A phenylalanine sits on a loop of the target, a bacterial alpha/beta fold hydrolase, offering its aromatic ring to a binder. Around it lies a site that mixes hydrophobic side chains with lysines, arginines and glutamates.

Target sequence: MNKPDLVLLHGALGAQEQFAPLLPLLEPHFRLHTLDFEGHGHAPMSGEPFALDRFVQSVCELLDAEGISDANLFGYSKGGYVGCALALAHPDRVRRLATLGTKYGWTQEDAQRETGFLVPSKMAEKIPQFVELLRERHVASGWEAVVERSAEFMWALADSGGITKERVSGLEMPVRVMVGDRDRTASVPESMELARALPKGELEVLPATPHPFERVPLQRLATSLHEFFAQP

Starting minibinder, 86 residues: MLDLEELIDFIENFADYLGENNNLAMIDFLLWFLEREGFDVEILEENDDDDYVRFRVEDEDGDVAEVWLIREDDGRWRIEVRIIRR

Predicted complex (target, then binder):
């Protein structure tokens, strides 16, 4: 019996290992696929700045290598942004998309806020224990480079304005936009506006849920993803 | 790895860094990080303005503290700590 394919896309400063506690909850229903985006975790850097089209390309390469013509995608935070960008660029490769805690629109003010914490020398001085976590996670390219390239990437998103509601109005596949009610990065109002702009958009608000993936109620998330991706 | 005293020092440095960069989402990452370090963390109180969080931390030895993370009017963050059990 063939299980449908589901690809999980990690967020900024993350790696595929963050999904480890979610995998047992989804494995009964899906053939699961994860990857480390360029520079993150065990994936090397190219020497070029992080770029949305290269993150999208890496997902397409995973789909090709696994023989997947169109995929169910779940993206957390930046991973949801990449998943949506893939749907925009290659709608025939995306069957259904779910995002959790994704910030779609980006202003200069957003980039300033989100990158203010991402200064490697200050992080090493003020919060070295957190730096050790990032060092352990990003073994291929190193934590400093990941932090610096991620900050540059957020500014690039702000320069483009991000993925606006006008851009998604042509997406015909079902998209579930999920957000925690306590998320300080992605907001419920902005998520609702995006969901309403999507032709087959849905909004799901998770109660008592902040942004970090590790604080998301995983059983509730897994139930939602199973029900959403099991639909035709 | 961290004992309770080291934890309190870490939280104080983290709060100082919050005051330098104004990214309130990092509070949630702080709480997650404490759990990763082996502490049992329970949010006891917070407000809608995201300028106040009170939480309880307990280490594996049963040592317990309550921590108040408070944003001052000038944007700096500070902590107050009450040792409940040592």
């Amino acid at each position: 019996m063939n299980k449908p394919d589901l690809v999980l896309l990690h967020g900024a400063l993350g790696a595929q290992e963050q999904f480890a506690p979610l995998l047992p909850l989804l494995e009964p229903h899906f053939r699961l696929h994860t990857l480390d985006f360029e520079g993150h975790g065990h994936a090397p850097m190219s020497g070029e700045p992080f770029a949305l089209d290269r993150f999208v390309q890496s997902v397409c390469e995973l789909l090709d290598a696994e023989g997947i013509s169109d995929a169910n995608l779940f993206g957390y935070s930046k991973g949801g942004y990449v998943g949506c960008a893939l749907a925009l660029a290659h709608p025939d490769r995306v069957r259904r998309l779910a995002t959790l805690g994704t910030k779609y629109g980006w202003t200069q003010e957003d980039a300033q806020r989100e990158t203010g914490f991402l200064v490697p020398s200050k992080m090493a001085e003020k919060i070295p224990q957190f730096v050790e976590l990032l060092r352990e996670r990003h073994v291929a390219s190193g934590w400093e480079a990941v932090v610096e390239r991620s900050a540059e990437f957020m500014w690039a998103l702000a320069d483009s304005g991000g993925i606006t509601k006008e851009r998604v109005s042509g997406l015909e596949m079902p998209v579930r936009v999920m957000v925690g009610d306590r998320d300080r990065t992605a907001s419920v109002p902005e998520s609702m506006e995006l969901a309403r702009a999507l032709p087959k958009g849905e909004l799901e608000v998770l109660p008592a849920t902040p942004h970090p993936f590790e604080r998301v109620p995983l059983q509730r998330l897994a139930t939602s993803l199973h029900e959403f991706f099991a639909q035709p | 790895m961290l004992d309770l005293e080291e934890l309190i020092d870490f939280i104080e440095n983290f709060a100082d860094y919050l005051g330098e960069n104004n990214n309130l989402a990092m509070i949630d990452f702080l709480l997650w990080f404490l759990e990763r370090e082996g502490f049992d963390v329970e949010i006891l109180e917070e407000n809608d303005d995201d300028d106040y969080v009170r939480f309880r931390v307990e280490d594996e030895d049963g040592d317990v503290a309550e921590v108040w993370l408070i944003r001052e009017d000038d944007g700096r963050w500070r902590i107050e700590v009450r040792i409940i059990r040592r």

Every structure and binding effect described here is a computed prediction, not a measurement. A script chooses the mutations, and each variant is compared with the baseline, the best design so far.

That phenylalanine is Phe117; like every residue here numbered above 100, it belongs to the target. At the start, the binder's first helix lies along Phe117, Lys122, Lys126 and Ile127. Its second helix reaches Phe130, Leu133, Arg184 and the loop from Pro210 to Arg215.

## Variant 1

What does N22V + I27V + D28R + I43Y do? It ranks far worse, and the binder cannot be placed reliably on the target. In the baseline, Asp28 of the second helix forms a salt bridge with the target's Arg184, so an arginine there plausibly turns attraction into repulsion. The other positions have little or no contact to begin with, though their share cannot be separated.

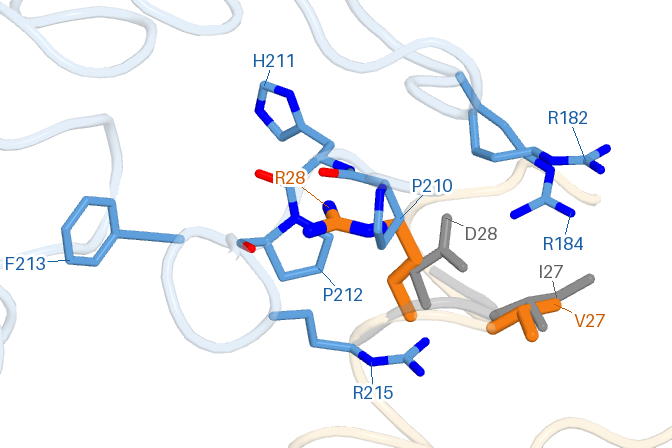
D28R and I27V laid onto the baseline pose near Arg184 and Pro212, with old side chains gray, new ones orange and target residues blue. In every panel, a dashed line is a polar contact in that particular model; some don't hold up in repeat predictions, and the text doesn't count them.

## Variant 2

How does L31Y + D50A fare? It ranks about the same, and the baseline stays. Leucine and tyrosine alike only graze the target's Arg215 from the second helix. Alanine removes the salt bridge from the binder's loop residue Asp50 to Arg184, while Asn13 and Asn23 pick up contacts with Lys126 and Arg113. That bridge may be dispensable, or its loss offset.

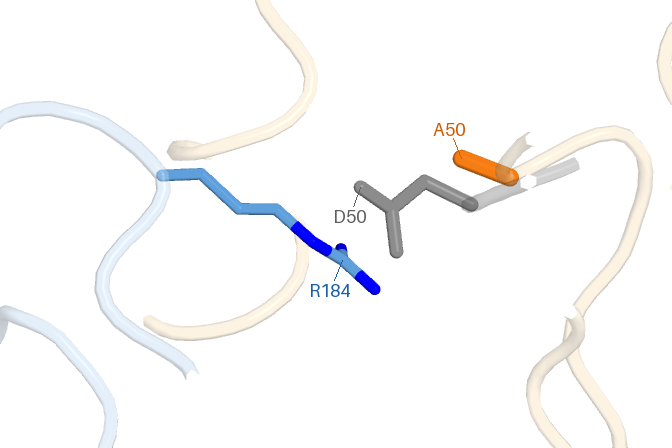
D50A beside the target's Arg184.

## Variant 3

What follows from L2M + D16N + Y17L + D28P? The set is predicted to destabilize the complex, and the binder sits differently. In the first helix, Tyr17 hydrogen-bonds to the backbone of the target's Phe117 and nestles among Lys122, Met123, Lys126 and Ile127; leucine reaches only Lys126. The salt bridges of Asp16 and Asp28 vanish, as does Leu2's faint contact, and proline may strain the second helix. No single cause can be picked out.

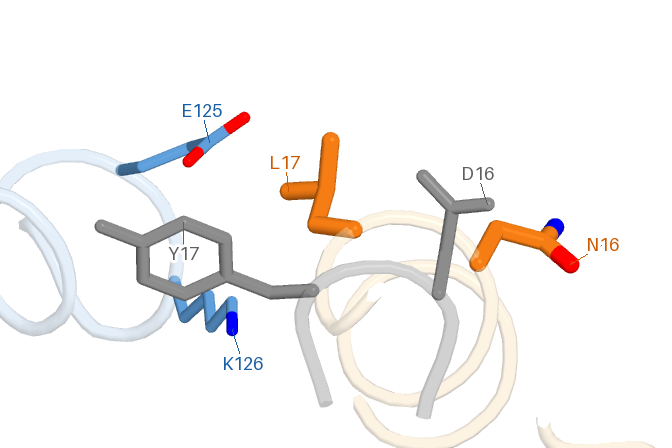
Y17L and D16N near the target's Glu125 and Lys126, with the old binder laid onto the new pose.

## Variant 4

How does the calculation treat W32V + I43V? The pair is favored and becomes the baseline. In the second helix, Val32 gives up tryptophan's contact with the target's Leu133, keeps Glu214 and Arg215, and adds Pro212. The binder's Phe33 takes over Leu133, and Leu18 meets Phe117. Position 43, on a strand, makes no lasting contact, so a closer fit of the smaller residue at 32 is the likelier explanation.

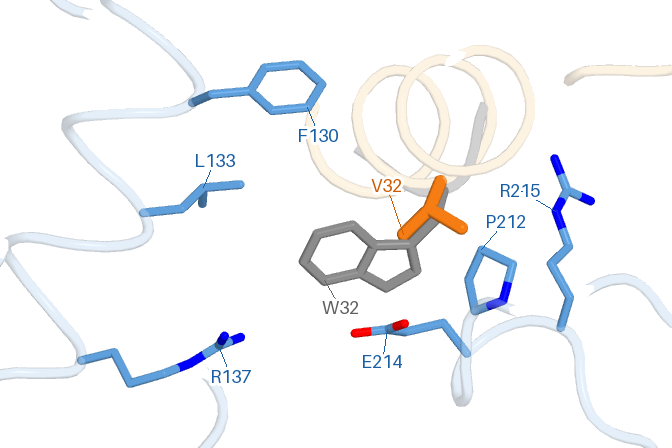
W32V among the target's Leu133, Pro212, Glu214 and Arg215.

## Variant 5

What happens with F29I + L31Q in the second helix? The change is computed to be unfavorable. The ring of Phe29 rests against the target's His211 and Pro212, which the shorter isoleucine fails to reach. Gln31 gains contact with Arg215, but the first helix loses some packing and Glu20's salt bridge to Lys122. Either mutation could be responsible.

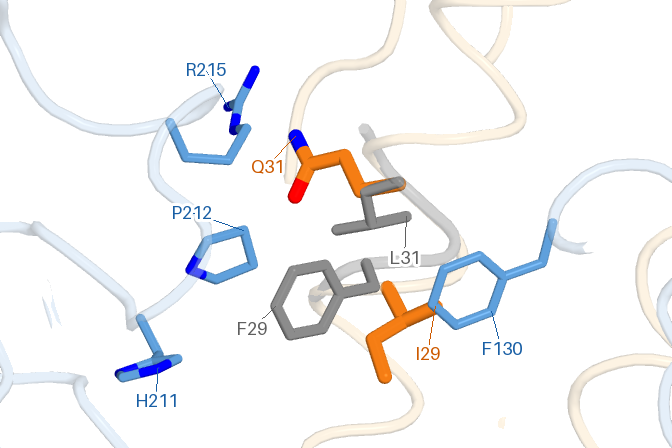
F29I and L31Q with the target's His211, Pro212 and Arg215.

## Variant 6

Where does Y17F + F29I rank? It ranks worse than the baseline. Phe17 keeps tyrosine's neighbors but loses the hydrogen bond to the target's Phe117 backbone, as expected without the hydroxyl. Ile29 only brushes Phe130 and Pro212. The hydroxyl may matter, but its removal is not tested alone.

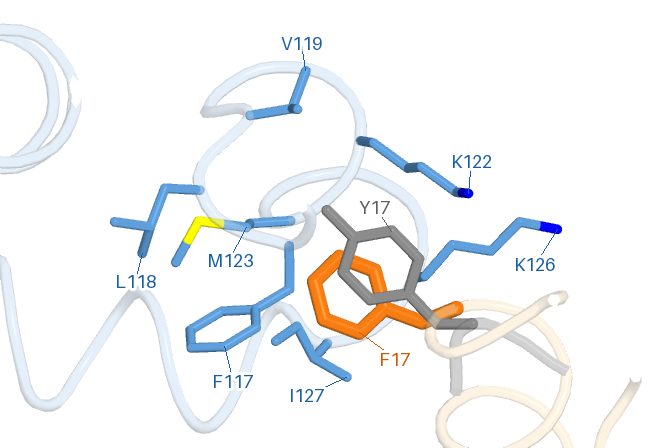
Y17F amid the target's Phe117, Lys122, Met123, Lys126 and Ile127.

## Variant 7

What if the first helix carries F14L + Y17E? This is strongly disfavored by the calculation. Leu14 loses phenylalanine's hold on the target's Phe117 and Ile127. Glu17 still touches Phe117 and pairs with Lys122, but gives up the backbone hydrogen bond and the packing against Met123, Lys126 and Ile127. A new charge pair seems a poor substitute for these aromatic rings.

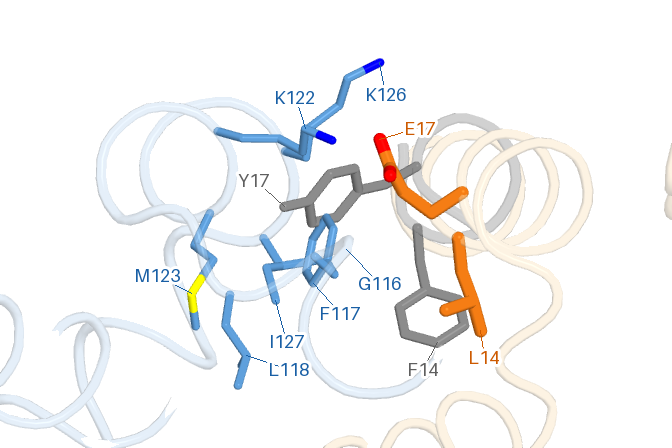
Y17E and F14L near the target's Phe117, Lys122 and Ile127.

## Variant 8

What is the effect of M26Y + D50N? Predicted stability is essentially unchanged, and neither mutation is kept. In the second helix, Tyr26 retains methionine's contact with the target's Phe117 but not with Phe130. Asn50 drops the salt bridge to Arg184, again suggesting that this loop contact contributes little.

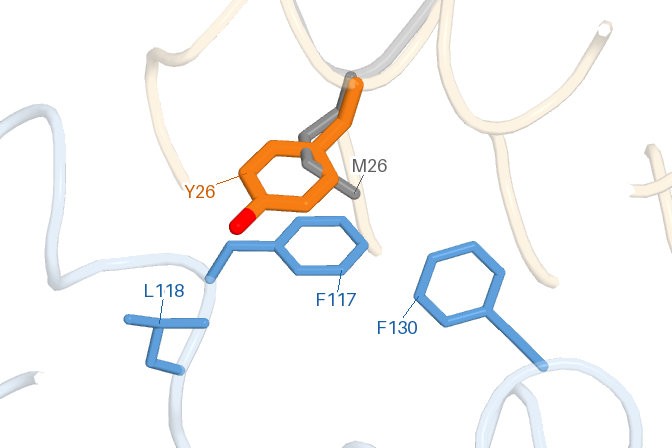
M26Y with the target's Phe117, Leu118 and Phe130.

## Variant 9

How does F14A + N21V + F33A + D50N compare? It is computed to be unfavorable. Ala14 no longer reaches the target's Phe117 and scarcely meets Ile127, while Ala33 loses Phe130 and Leu133. Val21 lies against Gly116 and Phe117 as asparagine does, and Asn50 holds Arg184 by a hydrogen bond in place of a salt bridge. Lost packing at 14 is one plausible cause, though nothing isolates it.

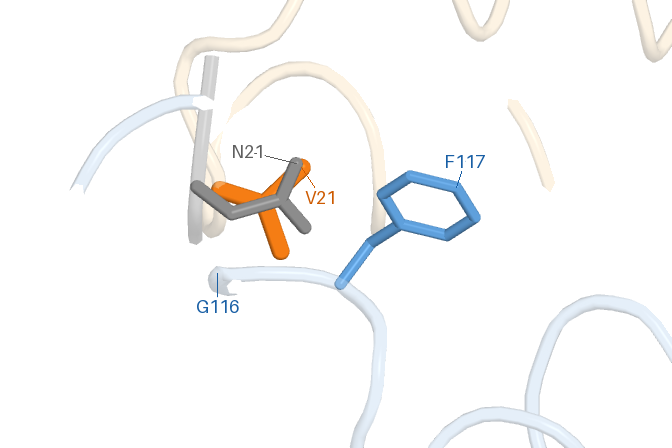
N21V next to the target's Gly116 and Phe117.

## Variant 10

What comes of N13S + F33A? The pair is predicted to stabilize the complex and is carried forward. Where Asn13 of the first helix only skims the target's Lys126, serine hydrogen-bonds to its backbone. Ala33 keeps Phe130 while releasing Gln129 and Leu133. A large ring at 33 thus appears unnecessary, although the gain cannot be assigned to either mutation.

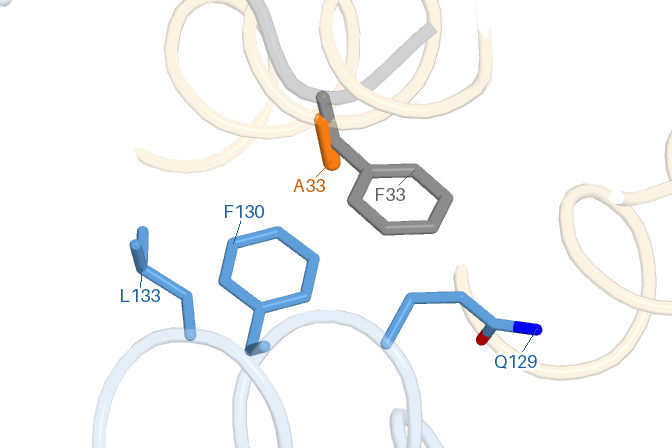
F33A facing the target's Gln129, Phe130 and Leu133.

## Variant 11

How does F29I + L31Q behave on this baseline? It ranks far worse. Ile29 keeps the target's Phe130 but trades His211 and Pro212 for Phe117, and Gln31 hardly engages Arg215. The binder's Phe10 also comes away from Ile127 and Phe130, and Leu2 from Gln129. The pair seems to offer little in return for these losses.

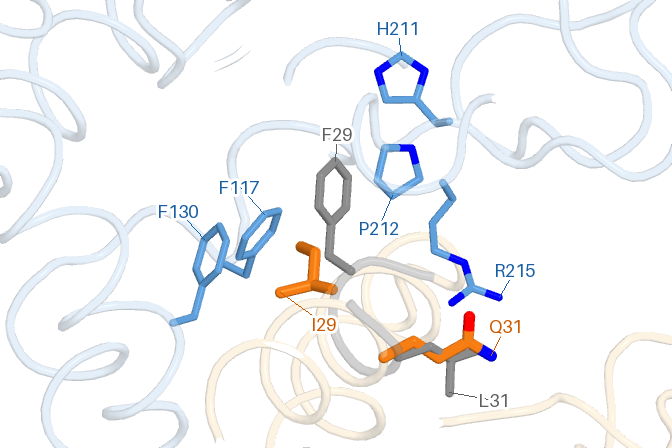
F29I and L31Q among the target's Phe117, Phe130, His211, Pro212 and Arg215.

## Variant 12

And what about F29I + R36F? The calculation finds little difference, so the baseline stands. Ile29 shifts as in the previous variant. Farther along the second helix, Phe36 exchanges arginine's salt bridge with the target's Glu136 for packing across Glu132, Leu133 and Glu136. The binder's Glu20 gains a salt bridge to Lys126, and Asn21 a hydrogen bond to the Phe117 backbone. These gains may balance the lost contacts.

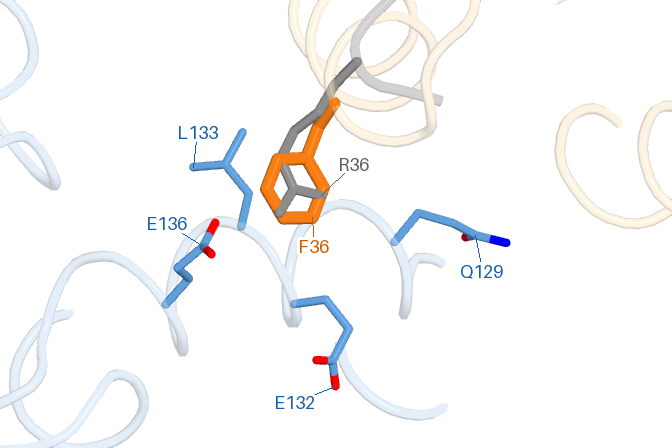
R36F alongside the target's Glu132, Leu133 and Glu136.

## Variant 13

What does F10L + D50F bring? It is disfavored by the calculation. In the first helix, Leu10 keeps the target's Gln129 but loses Ile127 and Phe130, and nearby Phe14 slips off Phe117 and Phe130. Phe50 lies against Arg182 and Arg184 without aspartate's complementary charge, although the binder's Asp48 now pairs with Arg182. The contacts do not settle which mutation carries the cost.

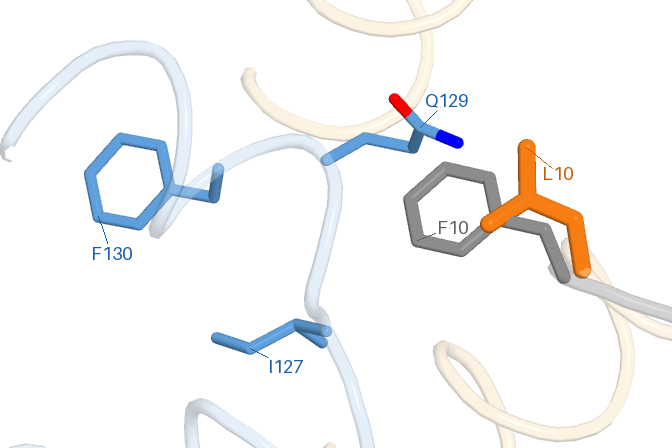
F10L near the target's Ile127, Gln129 and Phe130.

## Variant 14

How does the complex respond to Y17L + E20S? The pair is predicted to destabilize it greatly. Leu17 touches the same target residues as tyrosine but cannot supply its hydrogen bond to the Phe117 backbone. Ser20 loses glutamate's salt bridge to Lys122, and Ser13's hydrogen bond disappears too. Hydrophobic contact alone seems insufficient along this part of the first helix.

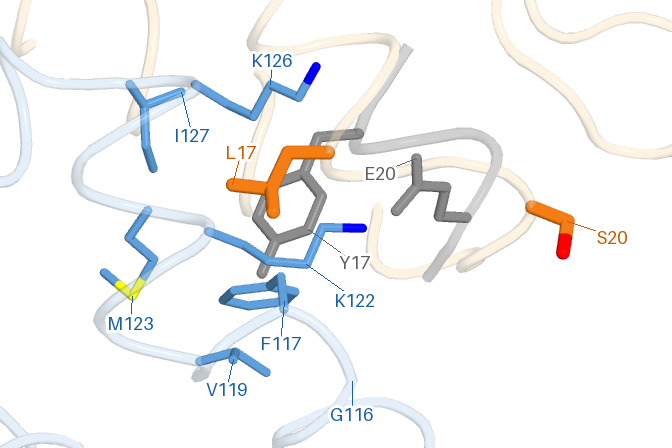
Y17L and E20S with the target's Phe117, Lys122 and Lys126.

## Variant 15

What results from F10M + M26L + F29I + R36F? The combination is computed to be favorable and becomes the baseline. Ile29 meets the target's Phe117 and Phe130, and Phe36 spreads over Glu132, Leu133 and Glu136. The polar gains of variant 12 return, and the binder's Leu24 reaches Arg184.

Since F29I + R36F alone is neutral, F10M, M26L or both appear to tip the balance. Yet Met10 keeps only Gln129 and Leu26 only Phe117, so their contacts do not explain why.

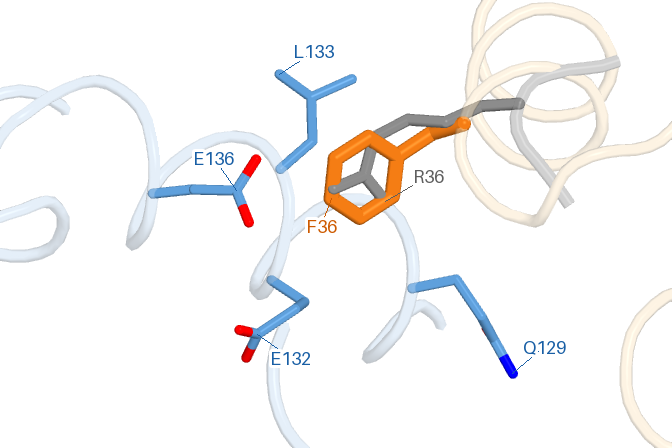
R36F with the target's Gln129, Glu132, Leu133 and Glu136.

## Variant 16

What happens when the second helix takes L26R + D28Q + V32A + E37L? The variant ranks far worse, with no dependable binding arrangement to inspect. Judging from the baseline, Arg26 puts a charge beside the target's Phe117, Gln28 forfeits the salt bridge to Arg184, and Ala32 offers less surface to Pro212. Leu37 replaces a polar neighbor of Gln129. Any of these could contribute.

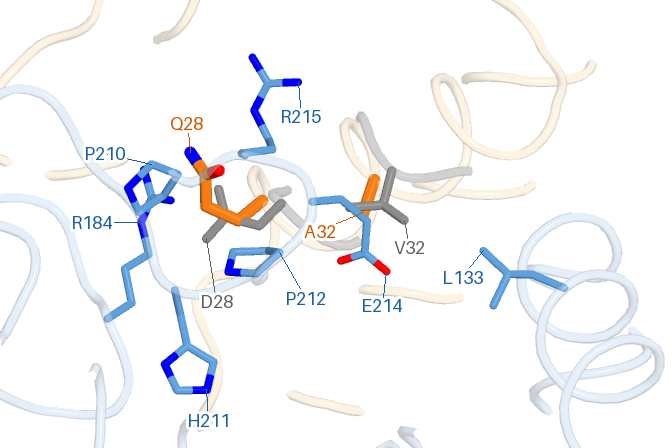
D28Q and V32A laid onto the baseline pose near the target's Arg184, Pro212 and Glu214.

## The final design

The best design is variant 15, which ranks far better than the start and has a confidently predicted interface. It carries F10M + N13S + M26L + F29I + W32V + F33A + R36F + I43V.

Final sequence: MLDLEELIDMIESFADYLGENNNLALIDILLVALEFEGFDVEVLEENDDDDYVRFRVEDEDGDVAEVWLIREDDGRWRIEVRIIRR

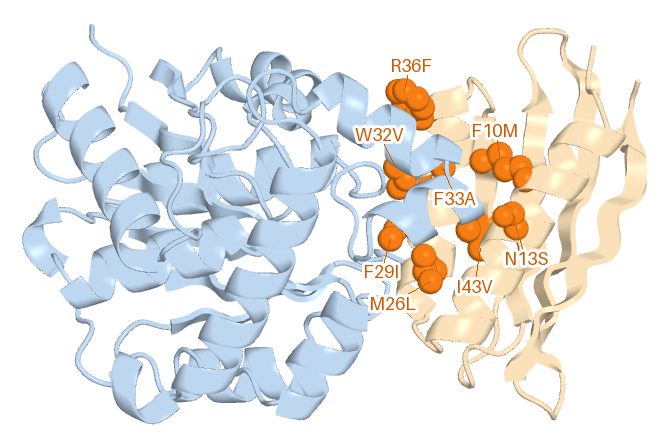
The whole final complex, with the target pale blue, the binder pale orange and side chains that differ from the start as orange spheres.

## What this target wants

On the binder's first helix, the predictions favor aromatic packing supported by polar bonds. Tyr17 supplies both, fitting between the target's Phe117 and Ile127 while bonding to the backbone. Around it they favor phenylalanine at 14, a small hydrogen-bonding residue at 13, and an acid at 20 facing the target's lysines.

On the second helix, they favor aspartate at 28 opposite Arg184, hydrophobic residues at 26 and 29 against Phe117, and compact ones at 32 and 33. Isoleucine at 29 is tolerated only in variants that also place phenylalanine at 36, over Leu133. The loop salt bridge from position 50 looks optional.

The predictions argue against replacing Tyr17, shrinking Phe14, removing or reversing the charge of Asp28, and pairing Ile29 with Gln31. Because every variant combines mutations, these preferences for single positions remain inferences.